Designing a minibinder against Group-specific protein

The binder covers a surface of Group-specific protein made mostly of strands and loops, where histidines, aromatic rings and other nonpolar side chains lie among many acidic residues. All structures and binding effects described here are computed, and none has been measured.

Target sequence: MKKFRGKKRYFRNLWEEVNTFDLQLDPDDWFDFFHTHLDFWGVGKNNLKIRREHIKAHVALYNRTLKLLEGFEKPYQTWICIDEQDPALDAVYIHTPNPNDHNFPHKIEALEWNGKLPHTFKDLIDLQQFDVSYLQTEYGEEFYIQSKEQPIKLGTRNQ

Starting binder, a helical protein of 73 residues: RKKKSFIVDLKVLMLYYFIDVVSYDEIRKTLFELMKYDPEEMAERVLAYAKEKLDEENYERVVKKVKKYLKRL

In silico complex, binder last:
């Protein structure tokens, strides 16, 4: 098996994207649901270091997103999704509902979770700071990860 | 890269609008079947699914969102 070329460049680009991320909302587009994610280097799918760095970067991206949401006046809901079926689908989700939306906040049914994370990234997610829900389906496993500190803000007039 | 962003946009859209009318397993199944197609065909299939499952108000919102996502490509 060939070593992955450009791993160092991939890591540098990954962290530059995290460190320069800025939360941009379009007030003229009626506030709604959006997300952000970091590109996954497809040739690294079976490389533990690449997978772990990608997850670590999403945790950092999520923490930066929460920092940027400090003082945000509108309702929001946030989480990280780690998708074990396809790492290219890993993302930080940010929902900012339209004023009359009936679908906020989202409830996602999940299988009961036994409090263990996969060995591959368990040390990257501090369970004293994060809540984790686990969903297993025919089409893969997903981990939904929320900060314990203000992952959701409900508005005073929210529906 | 842009196709992957579109796929994530569709996942997020389906979680938001469909979660109360179909199971999460069905959303994931639909998403992974859509990944076989180009973005225009993905959009057509999502809109047909939305017309079948959603009320008129939410269907119109999904149409607007999918058109917006396609324009970003």
């Amino acid at each position: 098996m060939k070593k992955f070329r450009g791993k160092k460049r991939y890591f540098r680009n990954l962290w530059e994207e995290v460190n320069t991320f800025d939360l941009q909302l379009d007030p003229d587009d009626w506030f709604d649901f959006f997300h952000t994610h970091l590109d996954f280097w497809g040739v690294g799918k079976n490389n533990l270091k690449i997978r772990r760095e990608h997850i670590k970067a999403h945790v950092a991206l999520y923490n930066r997103t929460l920092k940027l949401l400090e003082g945000f006046e509108k309702p929001y809901q946030t989480w990280i999704c780690i998708d074990e079926q396809d790492p290219a689908l890993d993302a930080v989700y940010i929902h900012t509902p339209n004023p009359n939306d009936h679908n906020f906040p989202h409830k996602i049914e999940a299988l009961e979770w036994n409090g263990k994370l996969p060995h591959t990234f368990k040390d990257l997610i501090d369970l004293q700071q994060f809540d984790v829900s686990y969903l297993q389906t025919e089409y893969g496993e997903e981990f939904y990860i929320q900060s314990k500190e203000q992952p959701i803000k409900l508005g005073t007039r929210n529906q | 890269r842009k196709k992957k962003s579109f796929i994530v946009d569709l996942k997020v859209l389906m979680l938001y609008y469909f979660i109360d009318v179909v199971s999460y397993d069905e959303i994931r199944k639909t998403l992974f079947e859509l990944m076989k197609y180009d973005p225009e065909e993905m959009a057509e299939r999502v809109l047909a699914y939305a017309k079948e499952k959603l009320d008129e108000e939410n269907y119109e919102r999904v149409v607007k969102k999918v058109k917006k996502y396609l324009k970003r490509l």

Each step makes substitutions in the parent sequence, the best binder up to that point. Because they come in groups, an outcome belongs to the whole group.

1. Q: What does Lys11Glu + Arg61Gln do? A: The modelled interaction gets weaker. In the parent, Lys11 on helix 1 forms salt bridges with target Asp83 and Glu142, while Arg61 on helix 4 pairs with target Asp101. The variant cannot be placed reliably on the target. Setting an acid among acids and removing another positive charge probably spoils the electrostatic match.

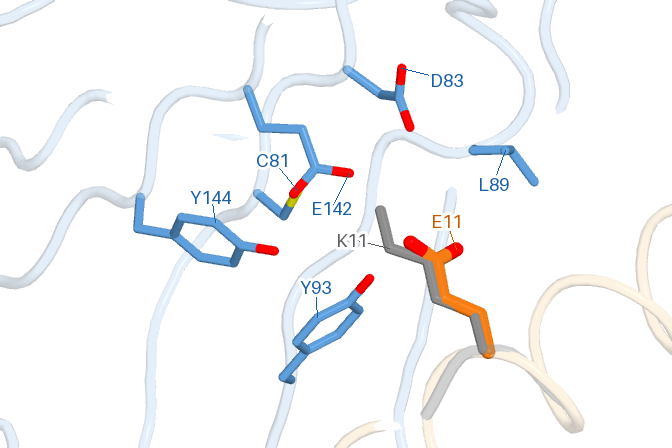
Lys11Glu is overlaid on the earlier pose, with the old side chain gray, the new one orange and target residues, including Asp83 and Glu142, blue. Each close-up shows one of several predicted models, with close polar atoms joined by dashes; the description keeps to bonds found in a majority of the models.

2. Q: How does Tyr16Thr + Asp20Ser + Arg61His fare? A: Predicted binding weakens, and the pose is uncertain. Tyr16 on helix 1 lies against target Phe33, Asp101 and His106 and hydrogen bonds to Asp101, a reach threonine probably lacks. Binder Asp20, in a loop, has no steady partner, and a mostly neutral histidine is unlikely to replace the Arg61 salt bridge.

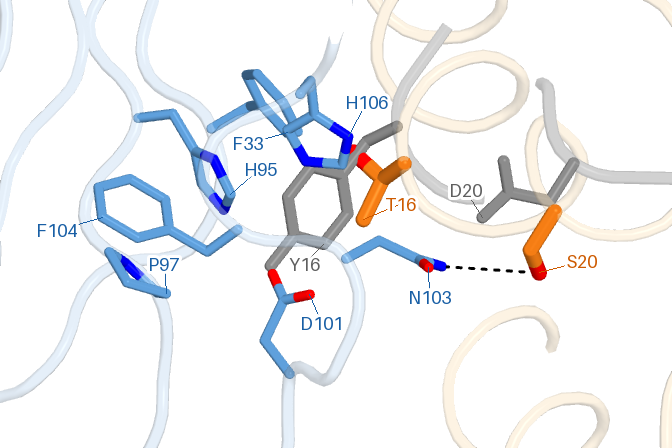
Tyr16Thr + Asp20Ser is shown with target Phe33, Asp101 and His106.

3. Q: What about Asp25Glu + Lys29Asn + Arg61Glu? A: The computed interaction is weaker, with no dependable pose. On helix 2, Asp25 rests against target Thr137 and Lys29 against target Tyr139, fits that changes in length could disturb. Glutamate at binder position 61 may also repel target Asp101.

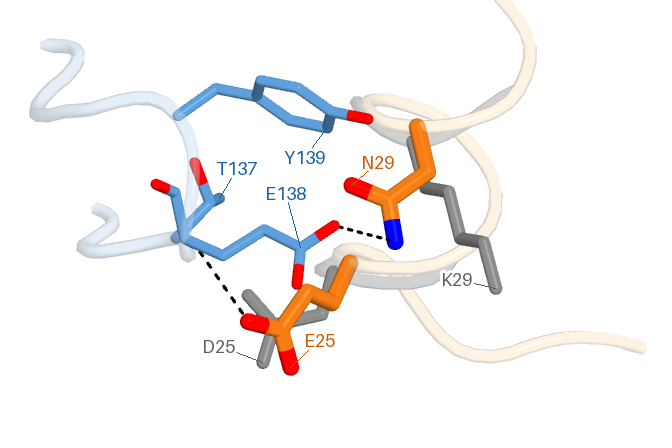
Asp25Glu + Lys29Asn appears with target Thr137, Glu138 and Tyr139.

4. Q: What follows from Leu15Ile + Arg61Tyr? A: The modelled interaction weakens, and the new contacts cannot be trusted. Leu15 on helix 1 makes a backbone hydrogen bond to target His106, which a differently branched side chain might disturb. Tyrosine cannot form a salt bridge with target Asp101. The shared loss of binder Arg61 in steps 1 to 4 suggests that its charge matters.

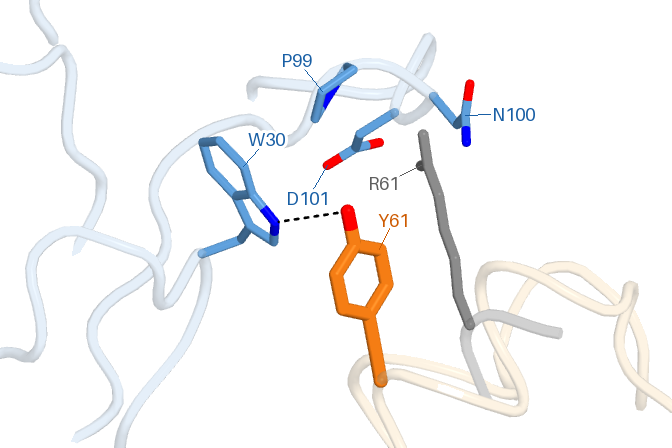
Arg61Tyr is drawn with target Trp30, Pro99, Asn100 and Asp101.

5. Q: What happens with Lys11Arg + Asn58Gly? A: Predicted binding is weaker, so the starting design remains the parent. No reliable pose is available to explain it. Arginine keeps the charge but may fit less well beside target Asp83 and Glu142. Binder Asn58 has no steady target contact, though glycine there could loosen helix 4.

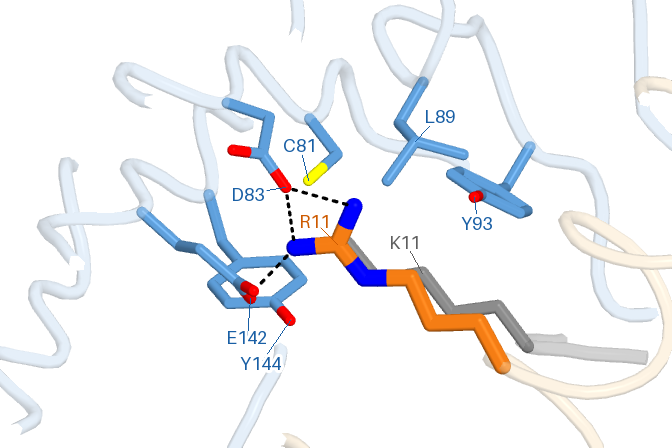
Lys11Arg is shown with target Asp83, Tyr93 and Glu142.

6. Q: Where does Lys4Glu + Tyr24Asn lead? A: The modelled interaction gets stronger, and this becomes the parent sequence. On helix 1, Lys4 touches only target Ala88. Glu4 keeps that contact and hydrogen bonds to target His37 and the Phe40 backbone, perhaps outweighing repulsion from nearby Asp39. On helix 2, Asn24 still touches target Leu135 but gives up tyrosine's other contacts, including hydrogen bonds to Glu142 and Tyr144. Elsewhere, binder Arg28 gains a hydrogen bond to target Thr137, while binder Asp9 loses its backbone bond to target His35.

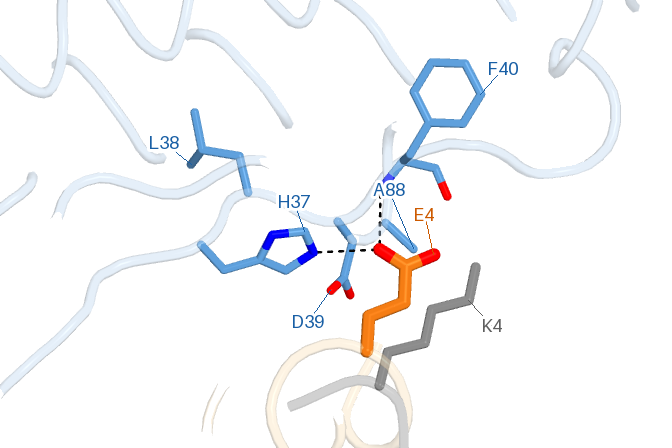
Lys4Glu appears with target His37, Asp39, Phe40 and Ala88.

7. Q: What is the effect of Val8Ile + Leu15Arg? A: Computed binding strengthens, and both substitutions are carried forward. Val8 on helix 1 sits against target His35, His37 and Leu89, and the larger isoleucine also reaches Ala91 and Tyr93. Whereas Leu15 only grazes target Lys107 in this parent, Arg15 forms a salt bridge with target Glu142 and a hydrogen bond to Tyr144. Fuller packing and better charge pairing may both contribute.

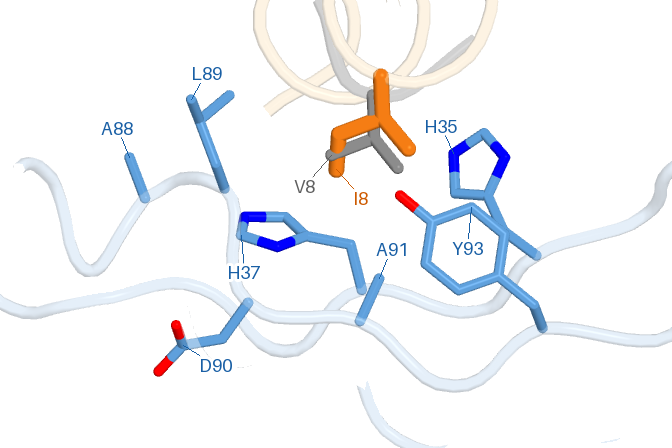
Val8Ile is drawn with target His35, His37, Leu89, Ala91 and Tyr93.

8. Q: How does Ile8Ala + Asp20Glu compare? A: The modelled interaction gets far weaker. Of isoleucine's partners, Ala8 retains only target His37, probably leaving the pocket underfilled. Binder Asp20 has a salt bridge to target Lys107 in this parent, which Glu20 reduces to simple contact. The binder shifts, and its Arg15 loses the hydrogen bond to target Tyr144.

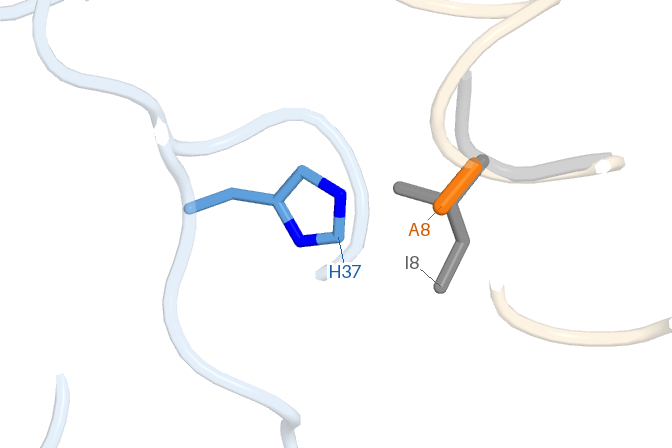
Ile8Ala is shown with target His37.

9. Q: And Ile8Ala + Tyr16Glu? A: Predicted binding becomes much weaker, and the binder's position is unresolved. Besides shrinking Ile8, this removes the binder ring that lies against target Phe33 and Phe104 and hydrogen bonds to Asp101. A carboxylate is probably ill suited to both the aromatic neighbours and the acid.

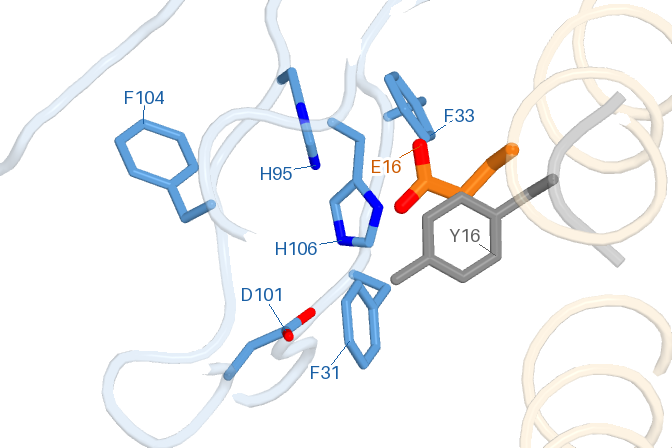
Tyr16Glu appears with target Phe33, Asp101 and Phe104.

10. Q: What comes of Ile7Leu + Val12Ala + Asn58Trp? A: The modelled interaction grows stronger, giving a new parent sequence. On helix 1, position 7 still touches target Leu89 and position 12 still meets target Phe33 and Tyr93. Trp58 merely brushes target Lys107, where asparagine has no partner. These contacts explain little, but binder Ile8 gains a backbone hydrogen bond to target Tyr93, and binder Lys11 regains its salt bridge to target Asp83 and touches Glu142. Helix 1 may be settling more snugly.

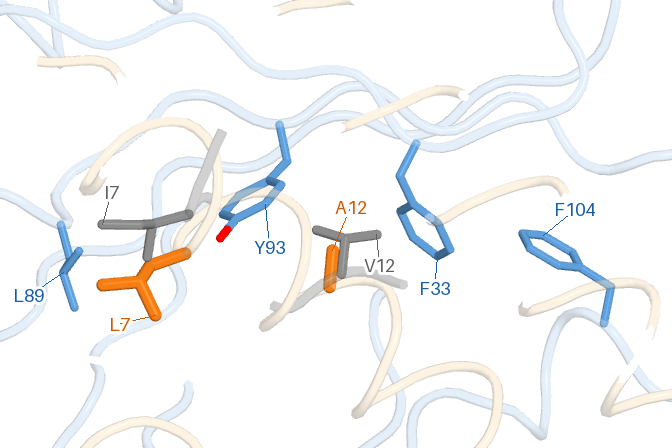
Val12Ala + Ile7Leu is drawn with target Phe33, Leu89, Tyr93 and Phe104.

11. Q: What if Glu4Lys + Arg15Leu + Asn24Tyr + Trp58Asn restores four starting residues? A: The computed interaction is far weaker. Leu15 lies against target Ile108, replacing arginine's salt bridge to Glu142. Tyr24 keeps the contact with target Leu135 and adds Thr137 and a hydrogen bond to Glu142. Lys4 rests on target Ala88, which glutamate only skims, and binder Asn58 has no steady partner. The pose shifts, and binder Lys11 loses contact with target Glu142. That acid may be better served by a positive partner than by tyrosine.

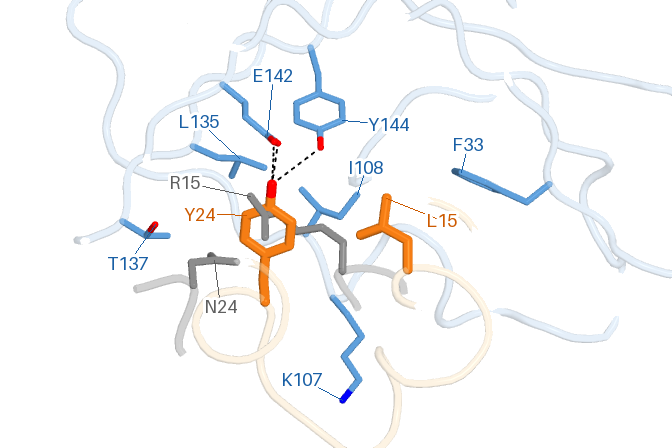
Asn24Tyr + Arg15Leu is shown with target Ile108, Leu135, Thr137 and Glu142.

12. Q: What does Asp25His + Arg72Lys bring? A: It makes the modelled interaction much weaker. Binder Asp25 hydrogen bonds to the backbone of target Glu138 despite their like charges. His25 still touches target Thr137 and bonds to Glu138, but no longer to its backbone. On helix 4, Arg72 bonds to the backbone of target Phe33, whereas Lys72 finds no lasting partner, and neighbouring Tyr69 lets go of target Asp32. Keeping the charge at position 72 seems insufficient to hold these contacts.

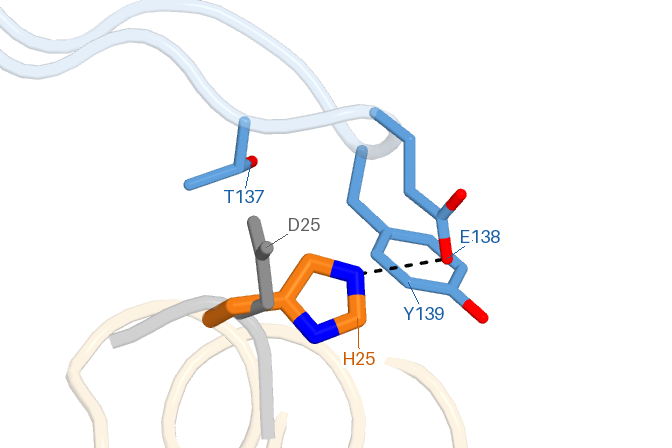
Asp25His appears with target Thr137, Glu138 and Tyr139.

13. Q: How does Arg1Lys + Ile8Val turn out? A: Predicted binding is far weaker. At the binder's tip, Arg1 grazes target His37 and Asp39, while Lys1 settles against Asp39. Val8 loses target Ala91 and Tyr93, including the backbone hydrogen bond, and binder Leu7 leaves target Leu89. This mirrors step 7 and suggests that isoleucine's extra carbon matters.

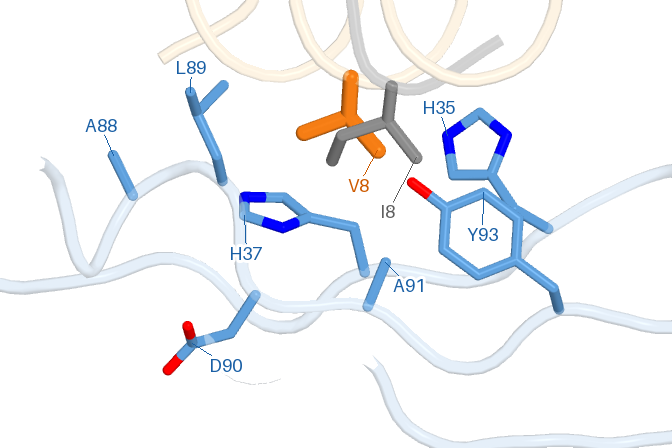
Ile8Val is drawn with target His35, His37, Leu89, Ala91 and Tyr93.

14. Q: What results from Arg28Glu + Phe32Tyr + Tyr69Lys? A: The modelled interaction weakens sharply. Arg28 on helix 2 forms salt bridges with target Asp83 and Glu142 and bonds to the Tyr139 backbone. Glu28 loses these links and faces target Glu142 with a like charge, the likeliest cause. Farther along that helix, Tyr32 keeps target Tyr139 but loses Gln85. Lys69 trades tyrosine's hydrogen bond and packing with target Asp32 for a salt bridge, and takes over binder Arg72's bond to the target Phe33 backbone.

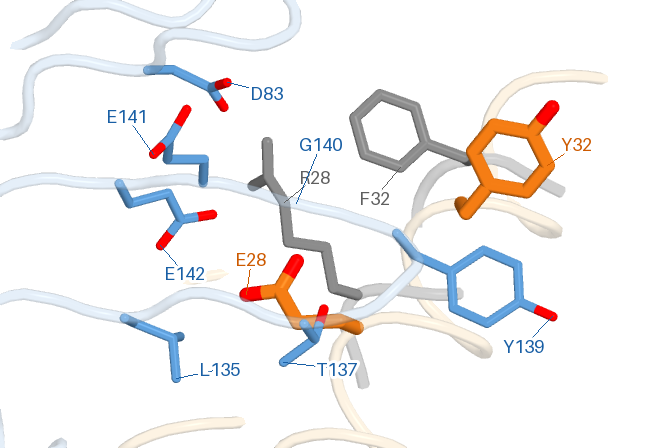
Arg28Glu + Phe32Tyr is shown with target Asp83, Tyr139 and Glu142.

15. Q: What of Glu4Asp + Ile8Arg + Lys29Arg + Phe32Tyr? A: Computed binding gets much weaker, and no trustworthy pose emerges. In the parent, Glu4 lightly touches target Ala88 and Leu89, while binder Lys29 and Phe32 both meet target Tyr139. Those substitutions are chemically mild, so suspicion falls on Arg8, which is long and charged for the pocket that isoleucine fills.

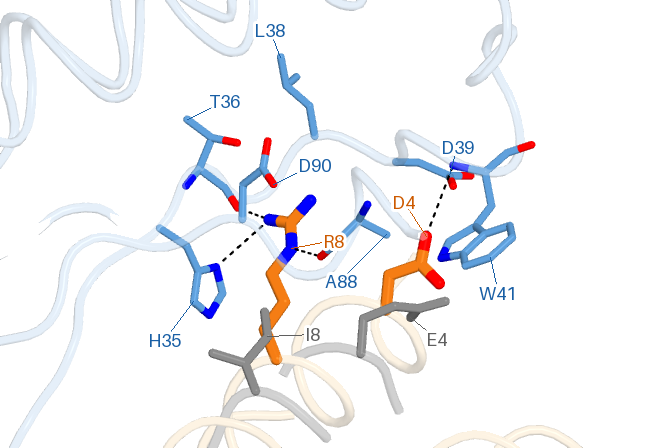
Ile8Arg + Glu4Asp appears with target His35, Asp39, Ala88 and Asp90.

16. Q: What does Tyr17Phe + Ile19Gly + Thr30Val + Phe32Met do? A: The modelled interaction gets stronger, and all four are kept. Positions 17 on helix 1 and 30 on helix 2 have no steady target contact before or after. Gly19 largely gives up isoleucine's packing against target Lys107 and Glu109. Met32 exchanges packing against target Gln85 and Tyr139 for light touches on Asp86, Leu89 and Tyr139. The benefit may be indirect: binder Arg28 and Arg72 gain salt bridges to target Asp86 and Asp32 respectively, and binder Met35 now rests on target Asp86.

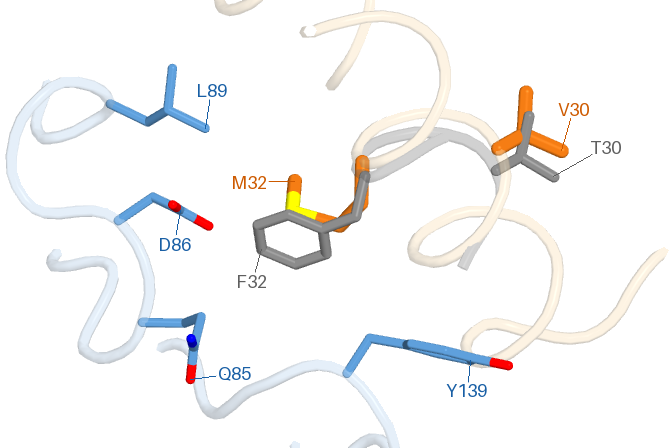
Phe32Met + Thr30Val is drawn with target Gln85, Asp86, Leu89 and Tyr139.

Step 16 gives the best design overall, accumulating the substitutions of steps 6, 7, 10 and 16. Its interface is modelled with confidence, and its predicted binding is far stronger than the starting design's.

Final sequence: RKKESFLIDLKALMRYFFGDVVSNDEIRKVLMELMKYDPEEMAERVLAYAKEKLDEEWYERVVKKVKKYLKRL

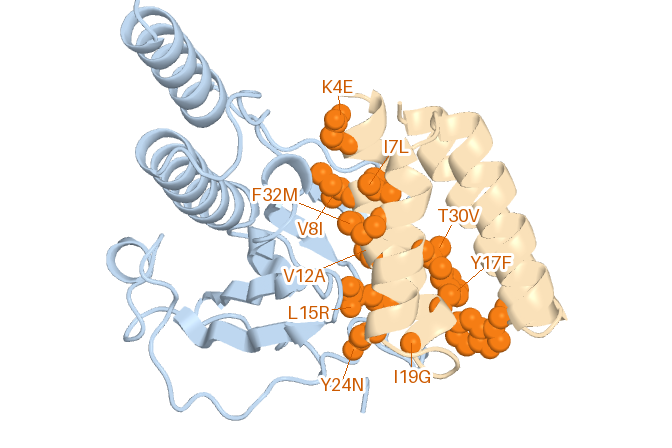
The final complex is shown with the target pale blue, the binder pale orange and side chains that differ from the start as orange spheres.

What, then, does this target want from a binder? No substitution is tested alone, so each preference is an inference. On helix 1, the predictions favor isoleucine at position 8 to fill the pocket lined by target His35, His37, Leu89, Ala91 and Tyr93. Binder Leu7 and a small Ala12 flank it, and Tyr16 offers a ring to target Phe33 and Phe104 and a hydrogen bond to Asp101.

Around that core, the predictions favor positive side chains facing the target's acids: binder Lys11, Arg15 and Arg28 at the cluster of target Asp83, Asp86 and Glu142, binder Arg61 at target Asp101, and binder Lys65, Lys68 and Arg72 around target Asp29 and Asp32. Short polar residues at binder positions 24 and 25 supply hydrogen bonds to the target's backbone. The changes to avoid, by these predictions, are shrinking or charging position 8, removing the ring at 16, placing acids at 11, 28 or 61, and assuming that lysine and arginine are interchangeable.